A nanobody against a pyridoxamine 5'-phosphate oxidase family protein

A tryptophan sits on a short helix of our target, offering a broad aromatic ring amid hydrophobic neighbours and a scattering of charges. The target is a pyridoxamine 5'-phosphate oxidase family protein from Gemmatimonadota, and our binder is a nanobody of 118 residues. Every structure and binding effect here is computed, not measured.

The target reads: MHDESHRDGIEKVAELVKDIRTAMLVTQDEQGNLHSRPMGTSEAPFDGSIWFFTPADSSKVTEIAQHPRVNVAYASPSSESYLSLSGTAEVIDDRAKIRELWSPILKAWFDSAEDPNIRLIRVDVDEAEYWDTPGGKVASLIGLVKGMVIGKGADQNNDHGTVRI

The starting nanobody reads: QVQLQESGGGLVQAGGSLRLSCAASGTIFSIDAMGWYRQAPGKEREFVATINWGGKANYADSVKGRFTISRDNAKNTVYLQMNSLKPEDTAVYYCAVATREAIGTLYWGQGTQVTVSS

Modelled complex:
């Protein structure tokens, strides 16, 4: 069911993803240990999925194949904005999508968008939680409420909600 | 903690040369590539050159043939030889390091000013 609160929540997540360009991608190894590392976010607009580039032989590829549930976390202490995205990851070799998402910064790791070692990680997001303080003010974090629909209107204290996608 | 220290900037006349250095120190993940970016006032930071572990270099079109990047892996140091400098090369030059695990994000230095007078 698509109501106005659900659409506003998706737009808020899209704003935060666009504003905070680096995420921590959290994966699980075969022993059940959680690992995280910073990953650059694709410039593509958020439409329910988050895209990353990775080498085909990366440990992330193996971990995702075995344990596809992941978390993608964004943090911007300077703007006091934070975002937690939970979802299911898939490793994709789609040359058209790779060319679409390609950015010159990736030349530090790959020779070009045609590099055969490139893979994409698509995280299909099904839960999002965010903390956002208008005007950069410090605010107390409040408890997480799974499935909470974000209310409309500005709040000068902070902006916190949970969105199911 | 990763620390990047740039050096070698300064004022030079058009047509002149400068050599930038950047040493990486502290706790460093496996370095995959090192490079240089620059930012002129009022503009976005732009790519200048990178060099990977094996010594393969990439350059922005605007600097090809004039700039040469090199690295000393034992010292975790990257160099940028800048020849035939033009006033449009005036910018703050930032050293950057790419690690194998952190695809799509870079570690940055504090920057060094390069000013090319006409």
């Amino acid at each position: 069911m698509h109501d106005e609160s659900h659409r506003d929540g998706i737009e808020k997540v899209a704003e935060l993803v666009k504003d905070i360009r680096t995420a921590m991608l959290v994966t699980q190894d075969e022993q059940g240990n959680l690992h995280s590392r910073p990953m650059g976010t694709s410039e593509a607009p958020f439409d329910g999925s988050i895209w990353f580039f990775t080498p085909a032989d990366s440990s992330k590829v193996t971990e995702i194949a075995q344990h596809p549930r992941v978390n993608v976390a964004y943090a911007s202490p300077s703007s006091e904005s934070y975002l937690s995205l939970s979802g299911t990851a898939e490793v994709i070799d789609d040359r058209a999508k790779i060319r679409e998402l390609w950015s010159p910064i990736l030349k530090a790791w790959f020779d070009s968008a045609e590099d055969p070692n490139i893979r994409l990680i698509r995280v299909d997001v099904d839960e999002a939680e965010y903390w956002d303080t208008p005007g950069g003010k410090v605010a107390s974090l409040i408890g997480l409420v799974k499935g909470m629909v974000i209310g409309k209107g500005a709040d000068q204290n902070n902006d916190h909600g949970t969105v199911r996608i | 903690q990763v620390q990047l220290q740039e050096s070698g900037g300064g004022l030079v006349q058009a047509g002149g040369s400068l050599r930038l250095s950047c040493a990486a120190s502290g706790t460093i993940f496996s370095i995959d590539a090192m490079g240089w970016y620059r930012q002129a006032p009022g503009k976005e930071r732009e790519f200048v050159a990178t060099i990977n572990w094996g010594g393969k270099a990439n350059y922005a079109d605007s600097v090809k043939g004039r700039f040469t990047i090199s690295r000393d892996n034992a010292k975790n140091t990257v160099y940028l030889q800048m020849n035939s400098l033009k006033p449009e090369d005036t910018a703050v030059y930032y050293c950057a390091v790419a690690t194998r695990e952190a695809i799509g994000t870079l570690y940055w230095g504090q920057g060094t000013q390069v000013t090319v007078s006409s």

Numbering runs sequentially along each chain, with no antibody scheme. Each design mutates the best so far, which we call the baseline.

We begin in CDR3 with Ala98Tyr, and the prediction is probably a worse binder. The alanine rests against target Trp109, while the variant has no reliable placement on the target. The ring may be too large, but without trustworthy new contacts that is only inference.

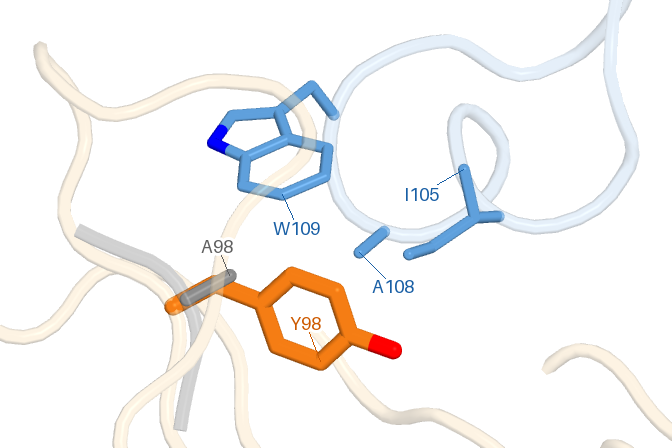
Ala98Tyr, overlaid on the baseline pose near target Ile105, Ala108 and Trp109, with the old side chain gray, the new orange and target residues blue. These views use one predicted model apiece and draw its polar contacts as dashes; only those that persist from model to model count as bonds in the text.

Ala98Val with Gly104Asp may weaken predicted binding relative to the baseline. The glycine, also in CDR3, grazes target Gly40, Ile105, Leu106 and Trp109, unpromising company for a charge. No clear pose emerges, and we cannot apportion the blame.

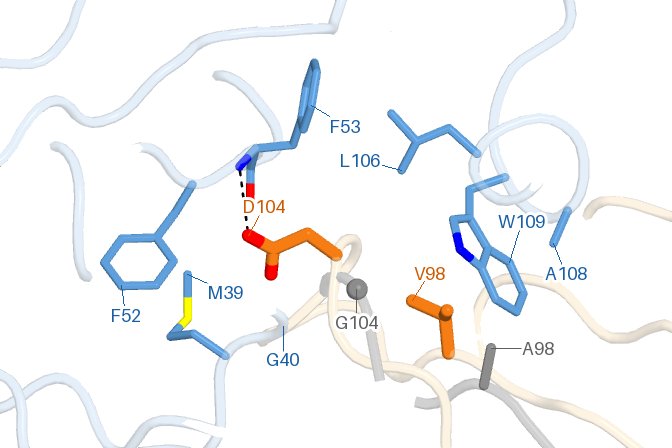
Ala98Val and Gly104Asp, with target Gly40, Leu106 and Trp109.

In silico, Asp32Thr with Ala98Pro should lower affinity. The CDR1 aspartate only brushes target Trp109, where the alanine packs. Proline might distort the base of CDR3, although the variant's placement is uncertain.

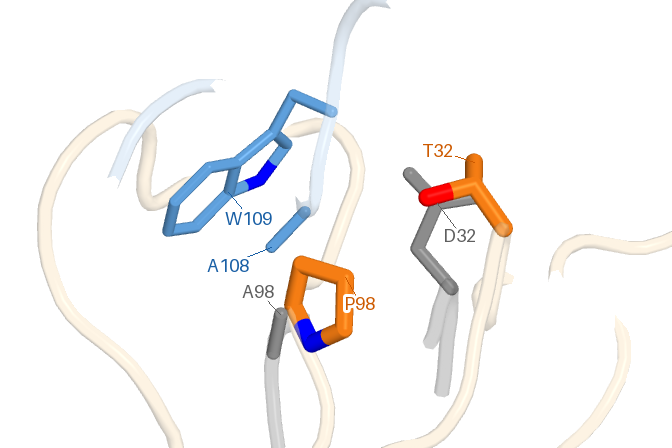
Asp32Thr and Ala98Pro, with target Ala108 and Trp109.

For Ala98Val with Gly104Tyr, the forecast is probably a poorer binder. Two tiny residues beside target Trp109 grow at once, and the complex is no longer well defined. Crowding is a plausible cause.

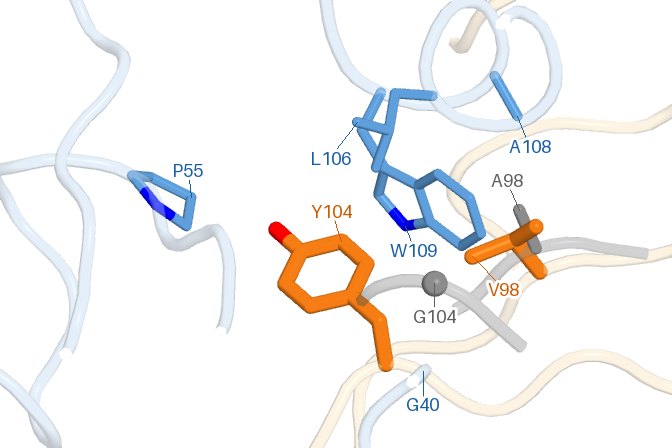
Ala98Val and Gly104Tyr, overlaid on the baseline pose near target Gly40, Pro55 and Trp109.

Gly104Val alone may leave the nanobody less potent in the model. Again there is no dependable pose, but now the glycine's loss is isolated. Its contacts are light, so perhaps it provides clearance or a backbone turn that other residues adopt poorly.

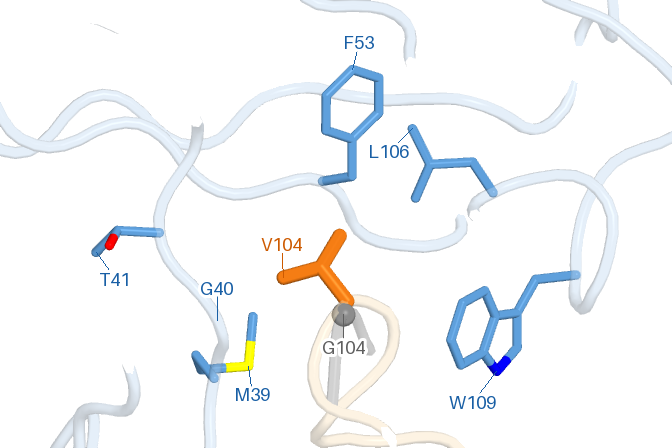
Gly104Val, with target Met39, Gly40, Phe53 and Trp109.

By computation, Ile103Trp should reduce affinity. This CDR3 isoleucine nestles among target Met39, Phe53, Pro55 and Trp109, with a hydrogen bond between its backbone and that of target Gly40. Tryptophan finds no convincing seat, which suggests that hydrophobicity is not enough without fit.

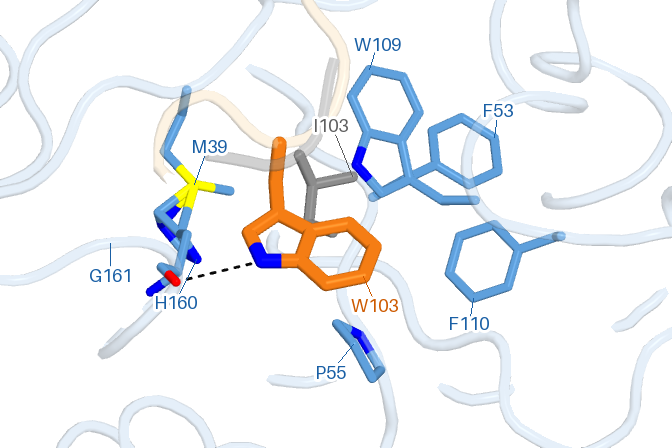
Ile103Trp, with target Met39, Phe53, Pro55 and Trp109.

Ala33Arg with Ile103His is predicted to be a worse binder. A long cation replaces the CDR1 alanine lying against target Ala108, and a polar ring replaces the isoleucine in its hydrophobic pocket. Either could explain the unsettled pose.

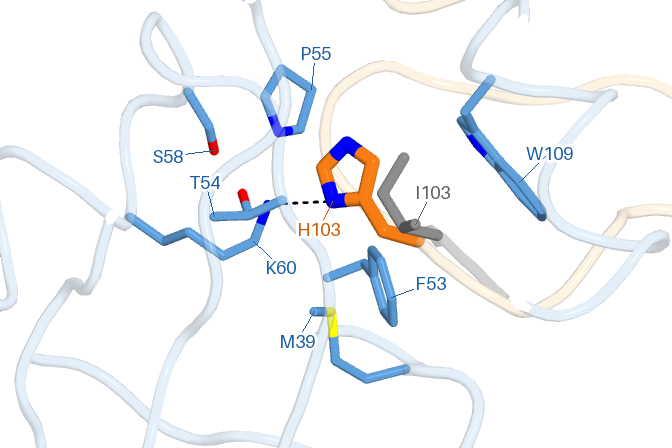
Ile103His, with target Met39, Phe53, Pro55 and Lys60.

Lys56Glu with Gly104Asp may make modelled binding weaker. The CDR2 lysine forms a salt bridge with target Asp111, which glutamate would tend to repel. But the glycine is gone too, and there is no reliable geometry to consult.

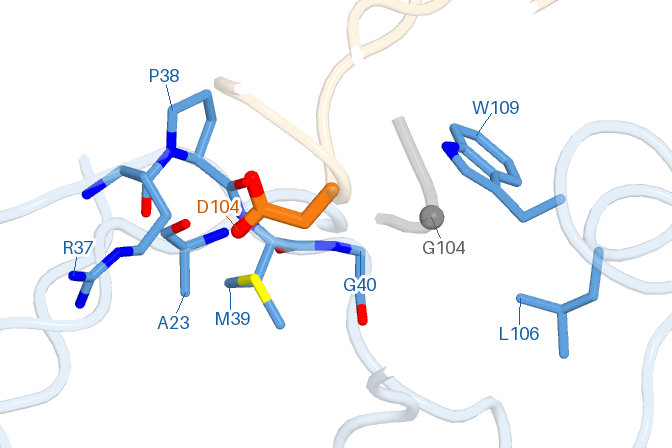
Gly104Asp, overlaid on the baseline pose near target Pro38, Met39, Gly40 and Trp109.

In silico, Gly104Asp with Leu106Tyr should cost affinity. The binder's CDR3 leucine lies against target Ile105 and Trp109. Neither new residue can be placed with confidence, and losing the glycine may be explanation enough.

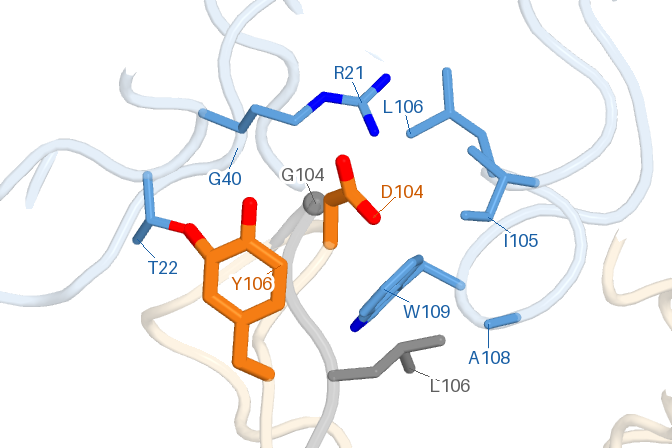
Gly104Asp and Leu106Tyr, with target Thr22, Gly40, Ile105 and Trp109.

For Ile103Leu with Leu106Ile, the computed verdict is probably a worse binder. Both mutations keep size and hydrophobicity beside target Trp109 and only move a branch. Still the pose becomes doubtful, hinting that shape matters.

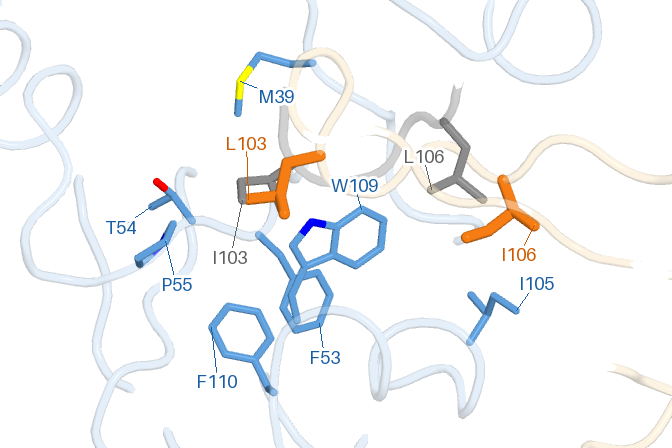
Ile103Leu and Leu106Ile, with target Met39, Phe53, Ile105 and Trp109.

Glu101Trp with Ile103Lys may lower predicted potency. The first removes a CDR3 salt bridge to target Lys60, and the second offers a charge to the hydrophobic pocket. Both look costly, though the new contacts are unresolved.

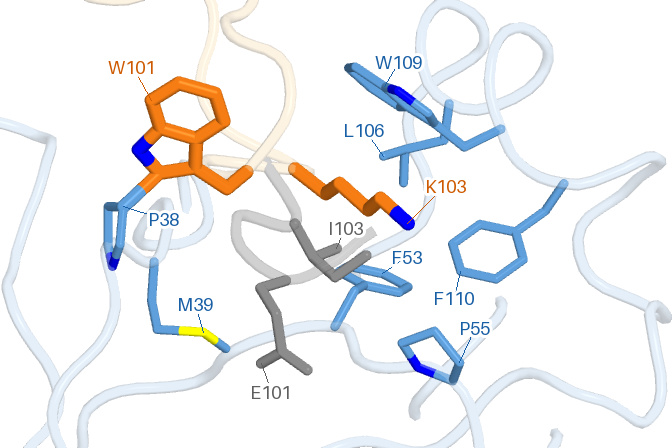
Glu101Trp and Ile103Lys, with target Pro38, Met39, Phe53 and Trp109.

In the model, Leu106Ser should decrease affinity. No firm pose remains, presumably because a small polar side chain cannot cover target Ile105 and Trp109 as leucine does.

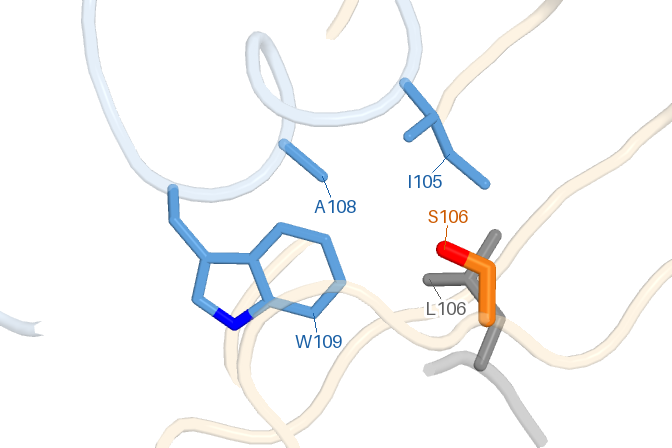
Leu106Ser, with target Ile105, Ala108 and Trp109.

Asn58His with Ile103Pro is expected to give a poorer binder. The CDR2 asparagine merely skims target Lys107. Proline lacks isoleucine's reach and might upset the backbone bond to target Gly40, but the placement is unclear and neither mutation is isolated. Our baseline is still the starting nanobody.

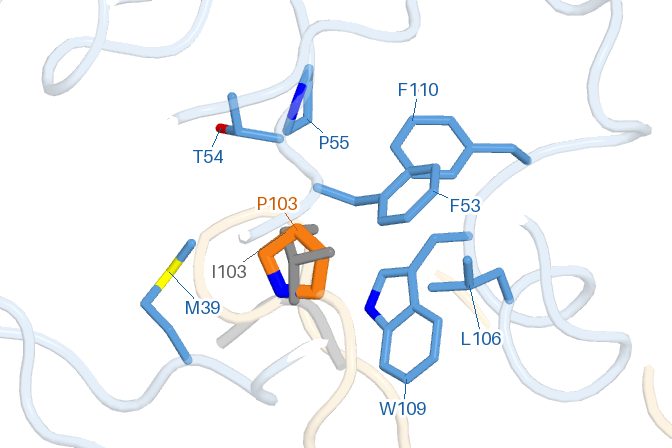
Ile103Pro, with target Met39, Phe53, Pro55 and Trp109.

Thr50Phe may make the nanobody more potent, by prediction. The CDR2 threonine hardly reaches target Lys107, whereas phenylalanine packs against target Ala108. The ring plausibly fills spare room beside the helix, outweighing the loss of binder Lys56's packing against target Asp111. This becomes the baseline.

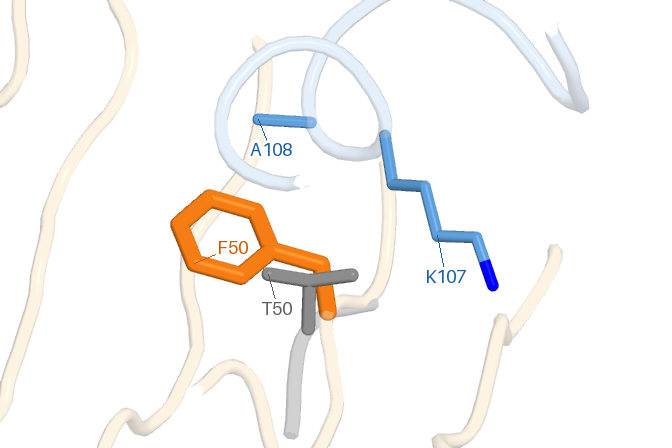
Thr50Phe, with target Lys107 and Ala108.

In silico, Ile31Ser with Glu101Asp should raise affinity. In the current baseline, binder Glu101 only grazes target Arg37, Pro38, Met39 and Lys60. The shorter aspartate makes salt bridges to target Arg37 and Lys60, plus a backbone hydrogen bond with that lysine. Position 31, in CDR1, has no consistent contact before or after. Elsewhere, binder Tyr37 gains a hydrogen bond to the backbone of target Ile105, while binder Thr105 loses one to target Thr22. Better charge pairing is a tempting explanation, but the mutations arrive together, and both join the baseline.

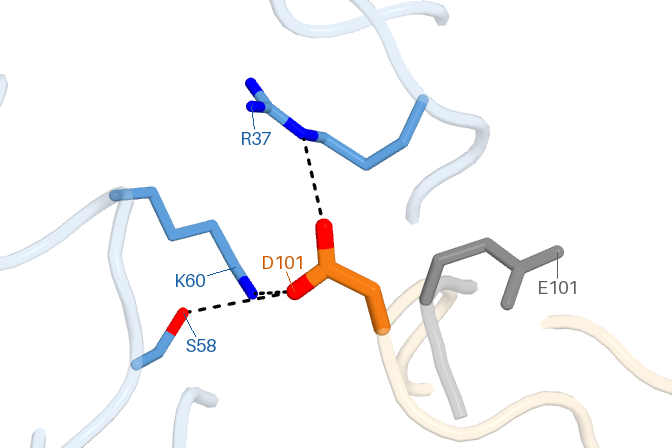
Glu101Asp, with target Arg37, Ser58 and Lys60.

For Leu106Ile alone, the prediction is probably a worse binder. Isoleucine keeps the contacts with target Ile105 and Trp109, but binder Ile103 comes away from target Met39. The altered branching may nudge the loop. We keep the baseline.

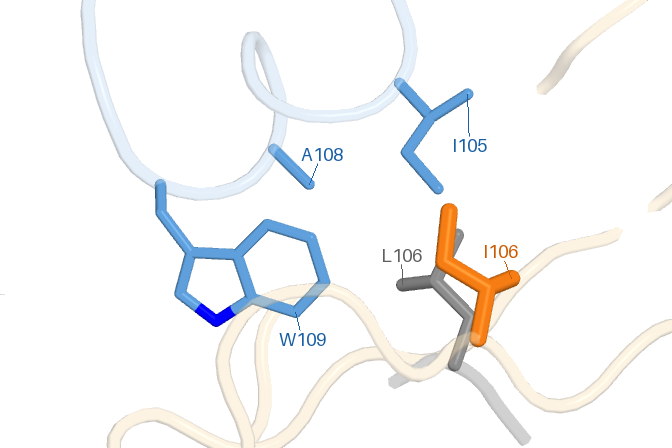
Leu106Ile, with target Ile105, Ala108 and Trp109.

Thr105Pro with Leu106Ile may strengthen predicted binding over the baseline. Here the nanobody shifts on the target. Binder residue 106 leaves target Ile105 and Trp109 for Pro38, while the proline, like the threonine before it, touches target Thr22 and Gly40 only lightly. Binder Ser31 gains a backbone hydrogen bond with target Trp109, and framework Arg45 settles against target Arg21 despite their like charges. In exchange, binder Tyr37 loses its hydrogen bond, and binder Phe47 and Phe50 part from target Lys107 and Ala108, respectively. Since the isoleucine alone is unfavourable, the proline makes the difference in this pairing, perhaps by reshaping CDR3. Both are kept.

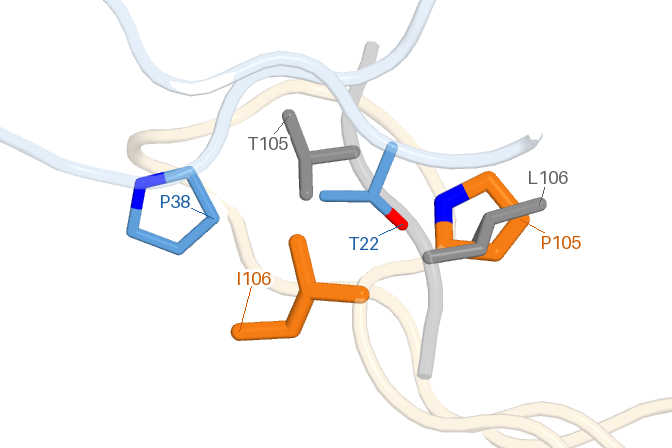
Thr105Pro and Leu106Ile near target Thr22 and Pro38, with the old binder overlaid on the new pose.

That design is the best overall. It carries Ile31Ser, Thr50Phe, Glu101Asp, Thr105Pro and Leu106Ile, has a confidently modelled interface, and is predicted to be far better than the start.

Its sequence reads: QVQLQESGGGLVQAGGSLRLSCAASGTIFSSDAMGWYRQAPGKEREFVAFINWGGKANYADSVKGRFTISRDNAKNTVYLQMNSLKPEDTAVYYCAVATRDAIGPIYWGQGTQVTVSS

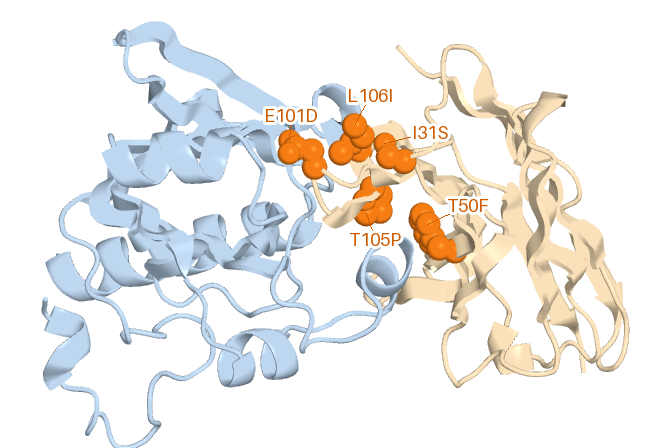
The final complex, with the target pale blue, the binder pale orange and the mutated side chains as orange spheres.

So what does this target want? The predictions favor a closely fitted hydrophobic centre in CDR3. Binder Ile103 ends up among target Phe53, Thr54, Pro55, Leu106 and Phe110, with glycine beside it at 104. The binder's small Ala98 meets target Ile105 and Trp109, and its Ala102 rests on target Met39 and pairs backbones with Gly40. Binder Pro105 and Ile106 are favored as a pair, and aromatic rings at binder positions 47 and 50 cover target Ile105.

Around that centre, they favor mostly complementary charges: binder Asp101 with target Lys60, binder Arg100 with target Asp57, binder Lys56 with target Asp111, and binder Glu44 with target Lys18. They argue against bulk at binder position 98, replacing Ile103, adding a side chain at 104, and a small polar residue at 106, though much of that evidence comes from paired mutations and uncertain poses.